Editing a nanobody against a CobQ/CobB/MinD/ParA domain protein

The target is a CobQ/CobB/MinD/ParA nucleotide binding domain-containing protein from Pseudomonadales: MIRILCTSTKGGVGKSTIAQQVATTYLLDREGTGTLIELDDQNVDSRWMNSSKIESRQIIVDGDAGFAVLDLFEEFAGKSFVLDIGNQTAEAALAAMGRNGLLGRFDLILVPVKDVGQDVENAKRTINKIREDEPSAKIVLVLNGLSRKTQDPNDRRIRALYGDVFDLGEDLDVPVLIMPGVEGYGLSRNFGKTLPEIADGADDLIAQLREKSLTLDRKGNGKEARRCMVLVEVVAIAKEASTWIKQLHGKFDELRGADQEAA

The starting binder is a 118-residue nanobody: EVQLQESGGGLVQAGGSLRLSCAASGSEGKPYRMGWYRQAPGKQREVVAVITRKGIANYVDSVKGRFTISRDNAKNTVYLQMNSLKPEDTAVYYCNVTIWSYGWRQEWGKGTLVTVSS

Here is the predicted structure of the unmutated complex.
Amino acid sequence: MIRILCTSTKGGVGKSTIAQQVATTYLLDREGTGTLIELDDQNVDSRWMNSSKIESRQIIVDGDAGFAVLDLFEEFAGKSFVLDIGNQTAEAALAAMGRNGLLGRFDLILVPVKDVGQDVENAKRTINKIREDEPSAKIVLVLNGLSRKTQDPNDRRIRALYGDVFDLGEDLDVPVLIMPGVEGYGLSRNFGKTLPEIADGADDLIAQLREKSLTLDRKGNGKEARRCMVLVEVVAIAKEASTWIKQLHGKFDELRGADQEAA
Amino acid sequence: EVQLQESGGGLVQAGGSLRLSCAASGSEGKPYRMGWYRQAPGKQREVVAVITRKGIANYVDSVKGRFTISRDNAKNTVYLQMNSLKPEDTAVYYCNVTIWSYGWRQEWGKGTLVTVSS
């Protein structure tokens, strides 16, 4: 059973992309199914993710966020899930989880940061509050919104531009993971699939599309041949993005101690 | 590879004190958070206290004001000073360390028994 919390008290930090493309696909890859619960996040629609293998639920809070959290844990008792909390609800939901000892029921708590300055101060406050309520909490800073395609935490330019994030991680003993700047997150809505799902079987699909493109070209159908080539590029984008997402999945195994149990 | 060696457990009367120690040996990892967990018979393992490299400590409510966690970074050793012990503090106490080396790992000690008699 794997439970992951994604939380931030500030919008615009890429929390929903991390929940949808990284955390939910981690559950899918490790357990064969994934559940995403979006608590009072009215600006995010994850219903496109619903399939035979992924359940996406939106829960609207029309009263006390504390009771909504209790109801959620009752409904999903014994189940794995990713909980993605809306920014306006996060403070109340975290407080209720702290009062009820529910923060300890997560294997990982992801705190996204996109910029320096206020994002870092909000993350610091969030981490300290979580740890006051649950000293054993496994908290991870996720640096998001980079224009560079690297996950190397020792990259000198990343360190220079985002030094305050890494300093926060060092000061609080919180690991920092990097969500590299990848193209293609928007493709998921068009395909009704996460990037790792699109990438599944990508080599065979690309080979088929190349062969179909050649056949259409030989028949004089240049427009449809071009459509096949465009699809090859889209699948290639998803394949590249999925490679970096899978590397984050490996880091999640390390951080929650899955490799130590399997060994 | 990191090995954890706990010491300081034993039998003590209620109201007494004990000091637990856990030394982390093995030179390739950088110990990040270090902590103490405990498991009473028939119960799940629970956190007692955790401390960062810079000395920021967090405690479970039931031990606040009675237990003090500290660490010596030069010796890679974490300590738990347990004062005003109660029979409900009876448990096996486990050392835990988060190591940053080639990747993130958690290591656990073998545990040390603390028995608090009434």

The site centres on two target stretches, Arg131 to Lys138 and the acidic Glu170 to Pro175, with a helix carrying Leu255 nearby. The nanobody meets it with all three binding loops (CDR1, CDR2 and CDR3) and part of its framework. Residues are numbered sequentially along each chain, not by an antibody scheme.

Every structure and outcome here is computed, and none is measured. Each design is compared with the baseline, the best design so far.

What is the expected effect of Y32E with R33L on binding?

Prediction: Expected to diminish it greatly. In CDR1, Tyr32 and Arg33 both rest against target Asp173, and Arg33 hydrogen bonds to the target backbone at Pro135 and Ala137. The edited nanobody has no reliable placement. Leucine cannot make those bonds and glutamate may repel Asp173, so either edit could be responsible.

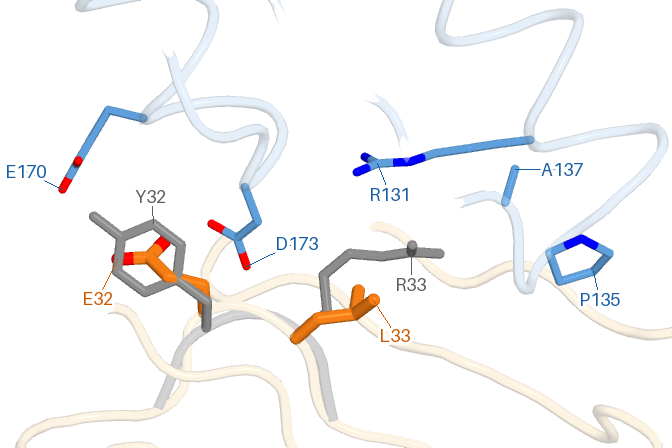
R33L and Y32E are overlaid on the baseline pose near target Arg131, Pro135 and Asp173, with old side chains gray, new ones orange and target residues blue. The close-ups each come from a single predicted structure, whose polar contacts are dashed; only those that persist from model to model count as bonds in the text.

Is the design with I56S and Y59F predicted to be the better binder?

Prediction: No, far worse. In CDR2, Ile56 only grazes target Asp171 and Leu172, and serine keeps no lasting contact. Position 59 brushes target Pro135 with either ring. These small changes do not explain so large a drop.

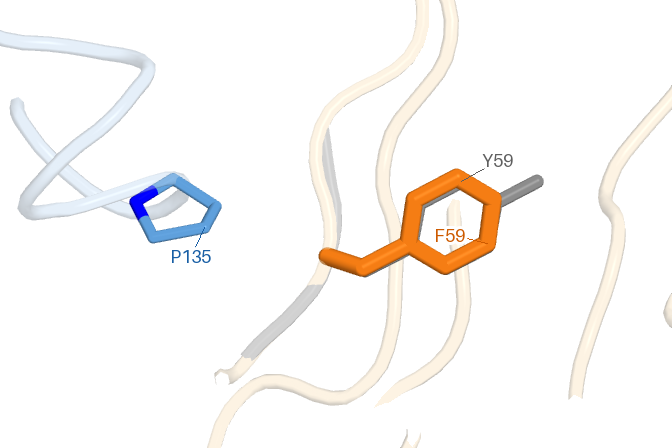
Y59F is shown beside target Pro135.

Is P31I with N58F favourable or unfavourable for binding?

Prediction: Strongly unfavourable. Pro31 in CDR1 has no consistent target partner, while Asn58 in CDR2 lies against target Arg131 and Pro135. The new pose is uncertain. Phenylalanine may crowd that patch, or losing proline may loosen CDR1.

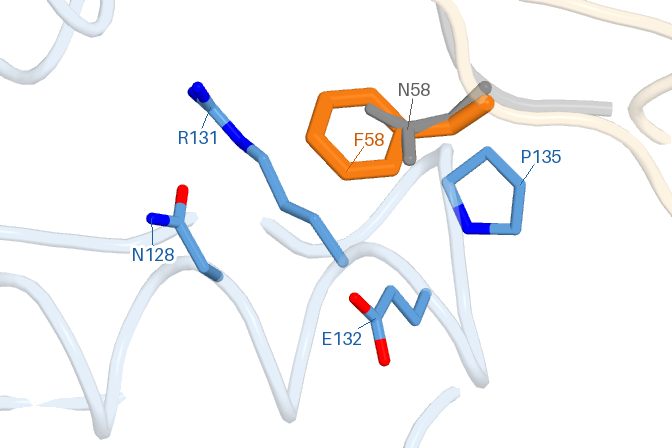
N58F is shown with target Asn128, Arg131, Glu132 and Pro135.

Does R33E with G103S give the target a stronger partner than the baseline?

Prediction: No, a much weaker one. Binder Arg33 sits near the like charge of target Arg131, so glutamate might seem a good match, yet no dependable complex emerges. Losing arginine's hydrogen bonds may outweigh any relief. The edit at CDR3's Gly103, which skims target Glu254, could also contribute.

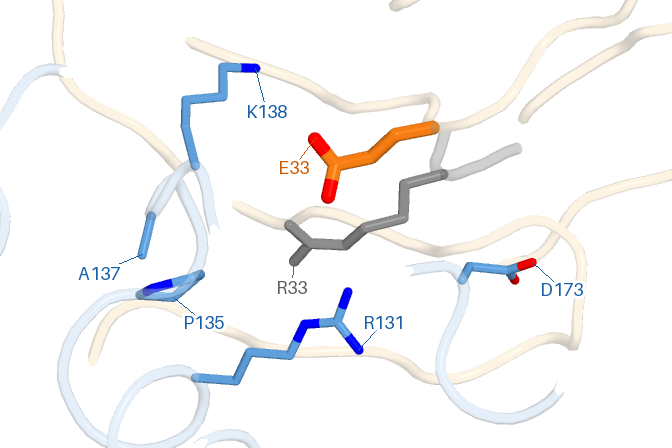
R33E is shown among target Arg131, Pro135, Ala137, Lys138 and Asp173.

How are T52L and N58F together expected to affect binding?

Prediction: Expected to diminish it sharply. In CDR2, Thr52 sits against target Asp173, and Asn58 against target Arg131 and Pro135. With both enlarged, the nanobody cannot be placed with confidence, perhaps because space here is tight.

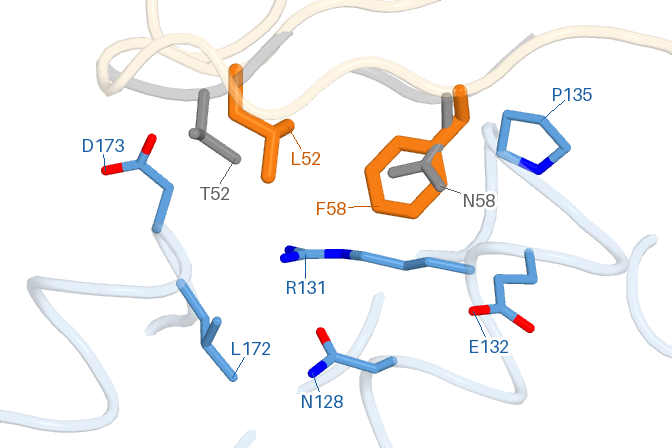
N58F and T52L are shown near target Arg131, Pro135, Leu172 and Asp173.

Is the R33Y design predicted to be the better binder?

Prediction: No, far worse, and its pose is unresolved. This edit isolates binder Arg33. A rigid ring probably cannot copy the way arginine lies along target Arg131 and Asp173 while donating hydrogen bonds to the target backbone.

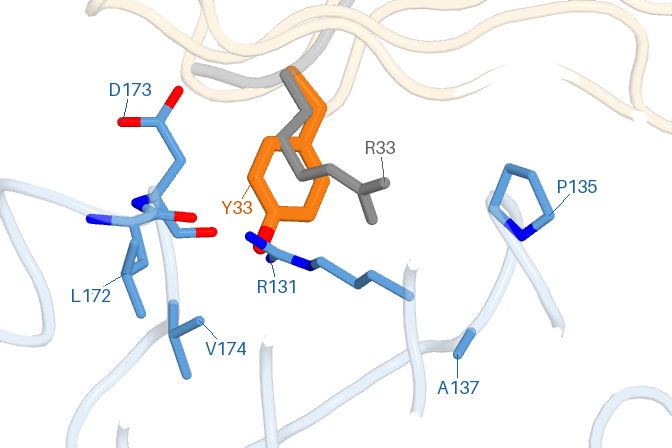
R33Y is overlaid on the baseline pose near target Arg131, Pro135, Ala137 and Asp173.

Is Q106E favourable or unfavourable for binding?

Prediction: Favourable. Gln106 in CDR3 makes only glancing contact with target Lys138 and Gln260. Glutamate has a similar shape but a negative charge, and it forms a salt bridge with Lys138, the likely source of the gain. This design becomes the baseline.

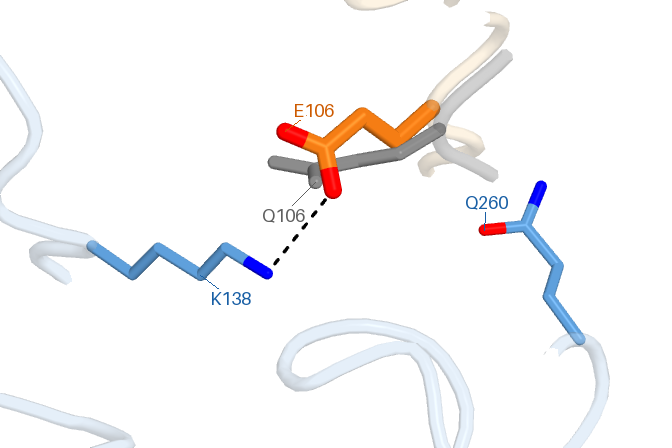
Q106E is shown with target Lys138 and Gln260.

Does Y32H give the target a stronger partner than this baseline?

Prediction: No, a roughly equivalent one. Binder Tyr32 now hydrogen bonds to target Glu170 and leans on both Glu170 and Asp173. Histidine keeps only the Asp173 contact, suggesting that tyrosine's hydrogen bond adds little. The baseline keeps Tyr32.

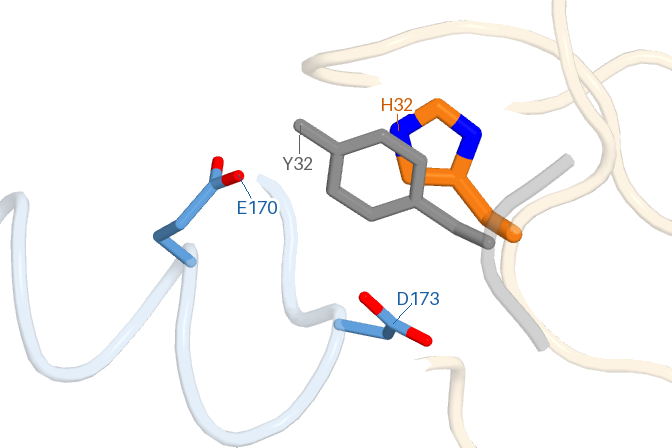
Y32H is shown with target Glu170 and Asp173.

What is the expected effect of V50E with R53E?

Prediction: Expected to diminish binding greatly. In CDR2, Val50 rests on target Pro135, and Arg53 forms salt bridges with target Glu170 and Asp173. The edits put a charge against a nonpolar ring and an acid among acids. Either could explain why no credible pose remains.

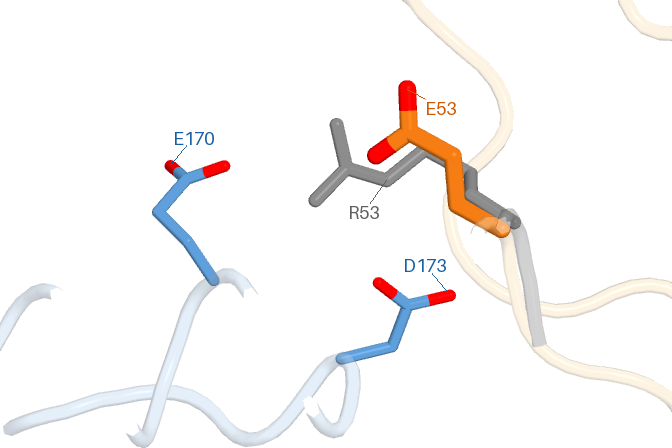
R53E is overlaid on the baseline pose beside target Glu170 and Asp173.

Is the design with R33S and N58S predicted to bind better?

Prediction: No, far worse, with no settled placement. Binder Arg33 and Asn58 both touch target Arg131. Serine is probably too short to replace their packing or arginine's hydrogen bond to the backbone of target Ala137, though this pair cannot apportion the loss.

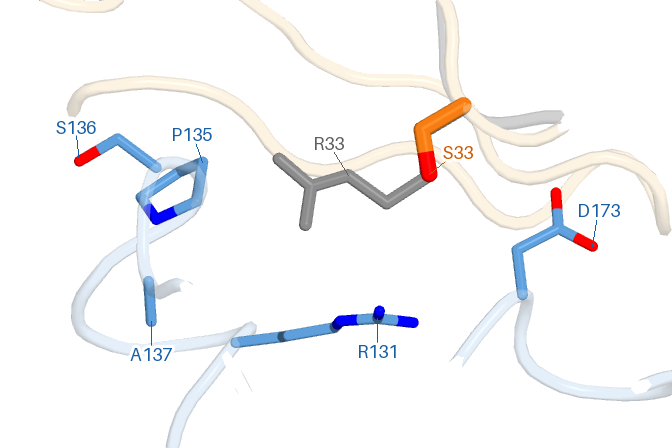
R33S is overlaid on the baseline pose near target Arg131, Pro135, Ala137 and Asp173.

Is N58S alone favourable or unfavourable?

Prediction: Strongly unfavourable. Binder Ser58 still meets target Pro135 but no longer packs against target Arg131. Asparagine's extra reach appears to matter.

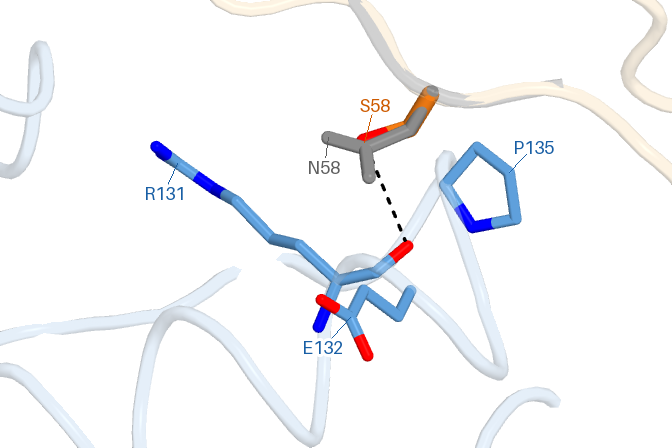
N58S is shown with target Arg131, Glu132 and Pro135.

Does R53I give the target a stronger partner?

Prediction: No, a much weaker one, without a trustworthy pose. Besides its salt bridges, binder Arg53 hydrogen bonds to the backbone of target Glu170. Isoleucine's nonpolar side chain can do neither job, which plausibly accounts for the loss.

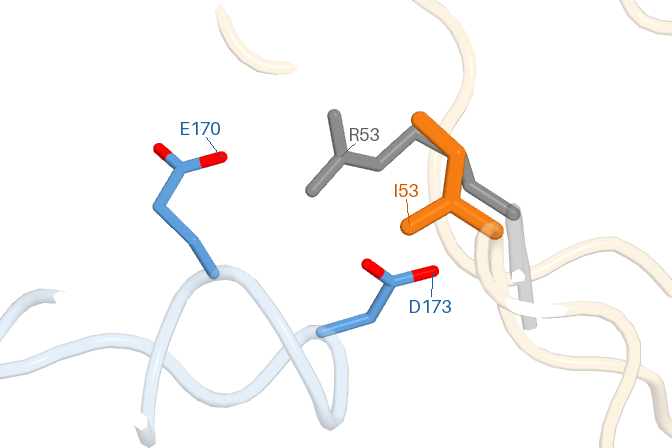
R53I is overlaid on the baseline pose beside target Glu170 and Asp173.

How is E106N expected to affect binding?

Prediction: Expected to diminish it sharply. The salt bridge to target Lys138 disappears, and binder Asn106 merely brushes target Leu255. Glutamine also lacks that bridge at a smaller apparent cost, so asparagine's shorter length may matter too.

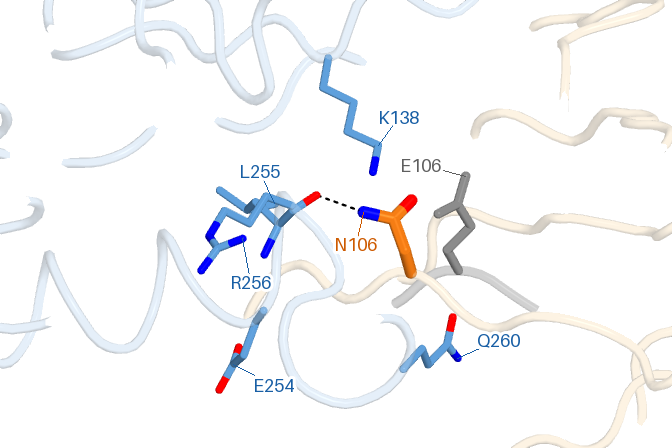
E106N is shown near target Lys138, Leu255 and Gln260.

Is the design with R53K and Y59M predicted to be the better binder?

Prediction: No, far worse, and its placement is doubtful. Lysine keeps the charge facing target Glu170 and Asp173 but lacks arginine's broad hydrogen-bonding tip. That may matter, but so may losing binder Tyr59, despite its faint contact with target Pro135.

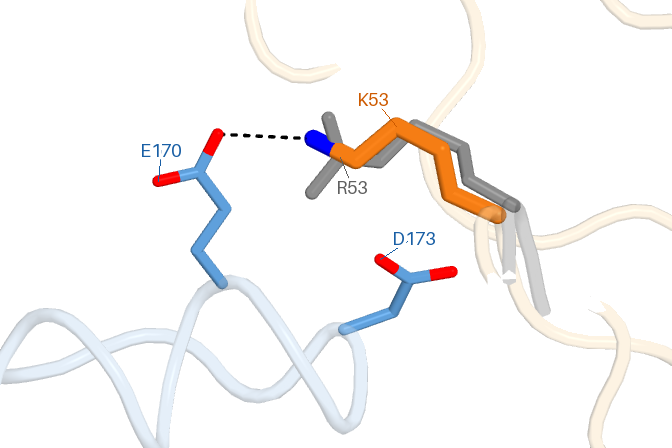
R53K is shown with target Glu170 and Asp173.

Is Y32R with E106Q favourable or unfavourable for binding?

Prediction: Favourable. Binder Arg32 replaces tyrosine's hydrogen bond with salt bridges to target Glu170 and Asp173. It still packs against Asp173, while binder Arg53 loses that packing but keeps its own bridges. The restored Gln106 gives up the bridge to target Lys138, and its backbone hydrogen bonds to target Gln260. Added positive charge at the acidic patch plausibly outweighs the losses, and both edits carry forward.

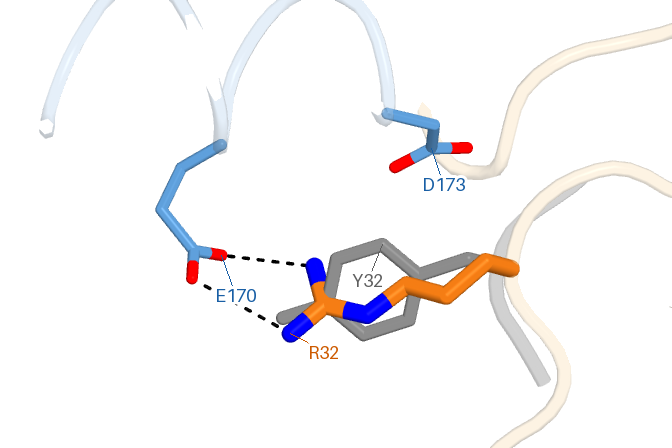
Y32R is shown with target Glu170 and Asp173.

That design is the best overall: EVQLQESGGGLVQAGGSLRLSCAASGSEGKPRRMGWYRQAPGKQREVVAVITRKGIANYVDSVKGRFTISRDNAKNTVYLQMNSLKPEDTAVYYCNVTIWSYGWRQEWGKGTLVTVSS

Because position 106 is glutamine again, it differs from the start only by Y32R. That edit therefore accounts for its large predicted advantage over the starting nanobody, and the interface is modelled with confidence.

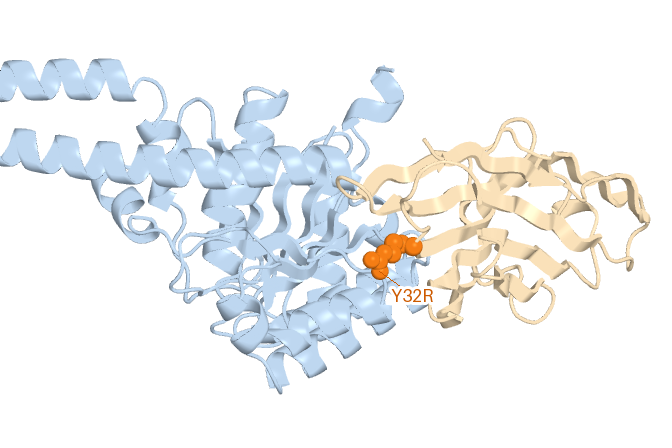
The final complex is shown with the target pale blue, the binder pale orange and the Y32R side chain as orange spheres.

For this target, the predictions favour positive side chains facing its Glu170, Asp171 and Asp173, supplied by binder Arg32, Arg53 and the untested Lys54. They also favour keeping binder Arg33 for its hydrogen bonds to the target backbone, despite the like charge nearby, and Asn58 against target Arg131 and Pro135. Binder Tyr37, Val47 and Val50 cover target Pro135 and Ser136, while binder Trp100 and Trp104 meet target Pro175, though no design isolates their roles. At binder position 106, glutamate helps alongside Tyr32 but is untested with Arg32.

The predictions argue against tyrosine at binder position 33, isoleucine at 53, serine at 58 and asparagine at 106. Paired edits suggest, less firmly, avoiding acids opposite the acidic patch and bulky side chains at 52 and 58, and taking care even with lightly touching CDR2 residues such as Ile56 and Tyr59.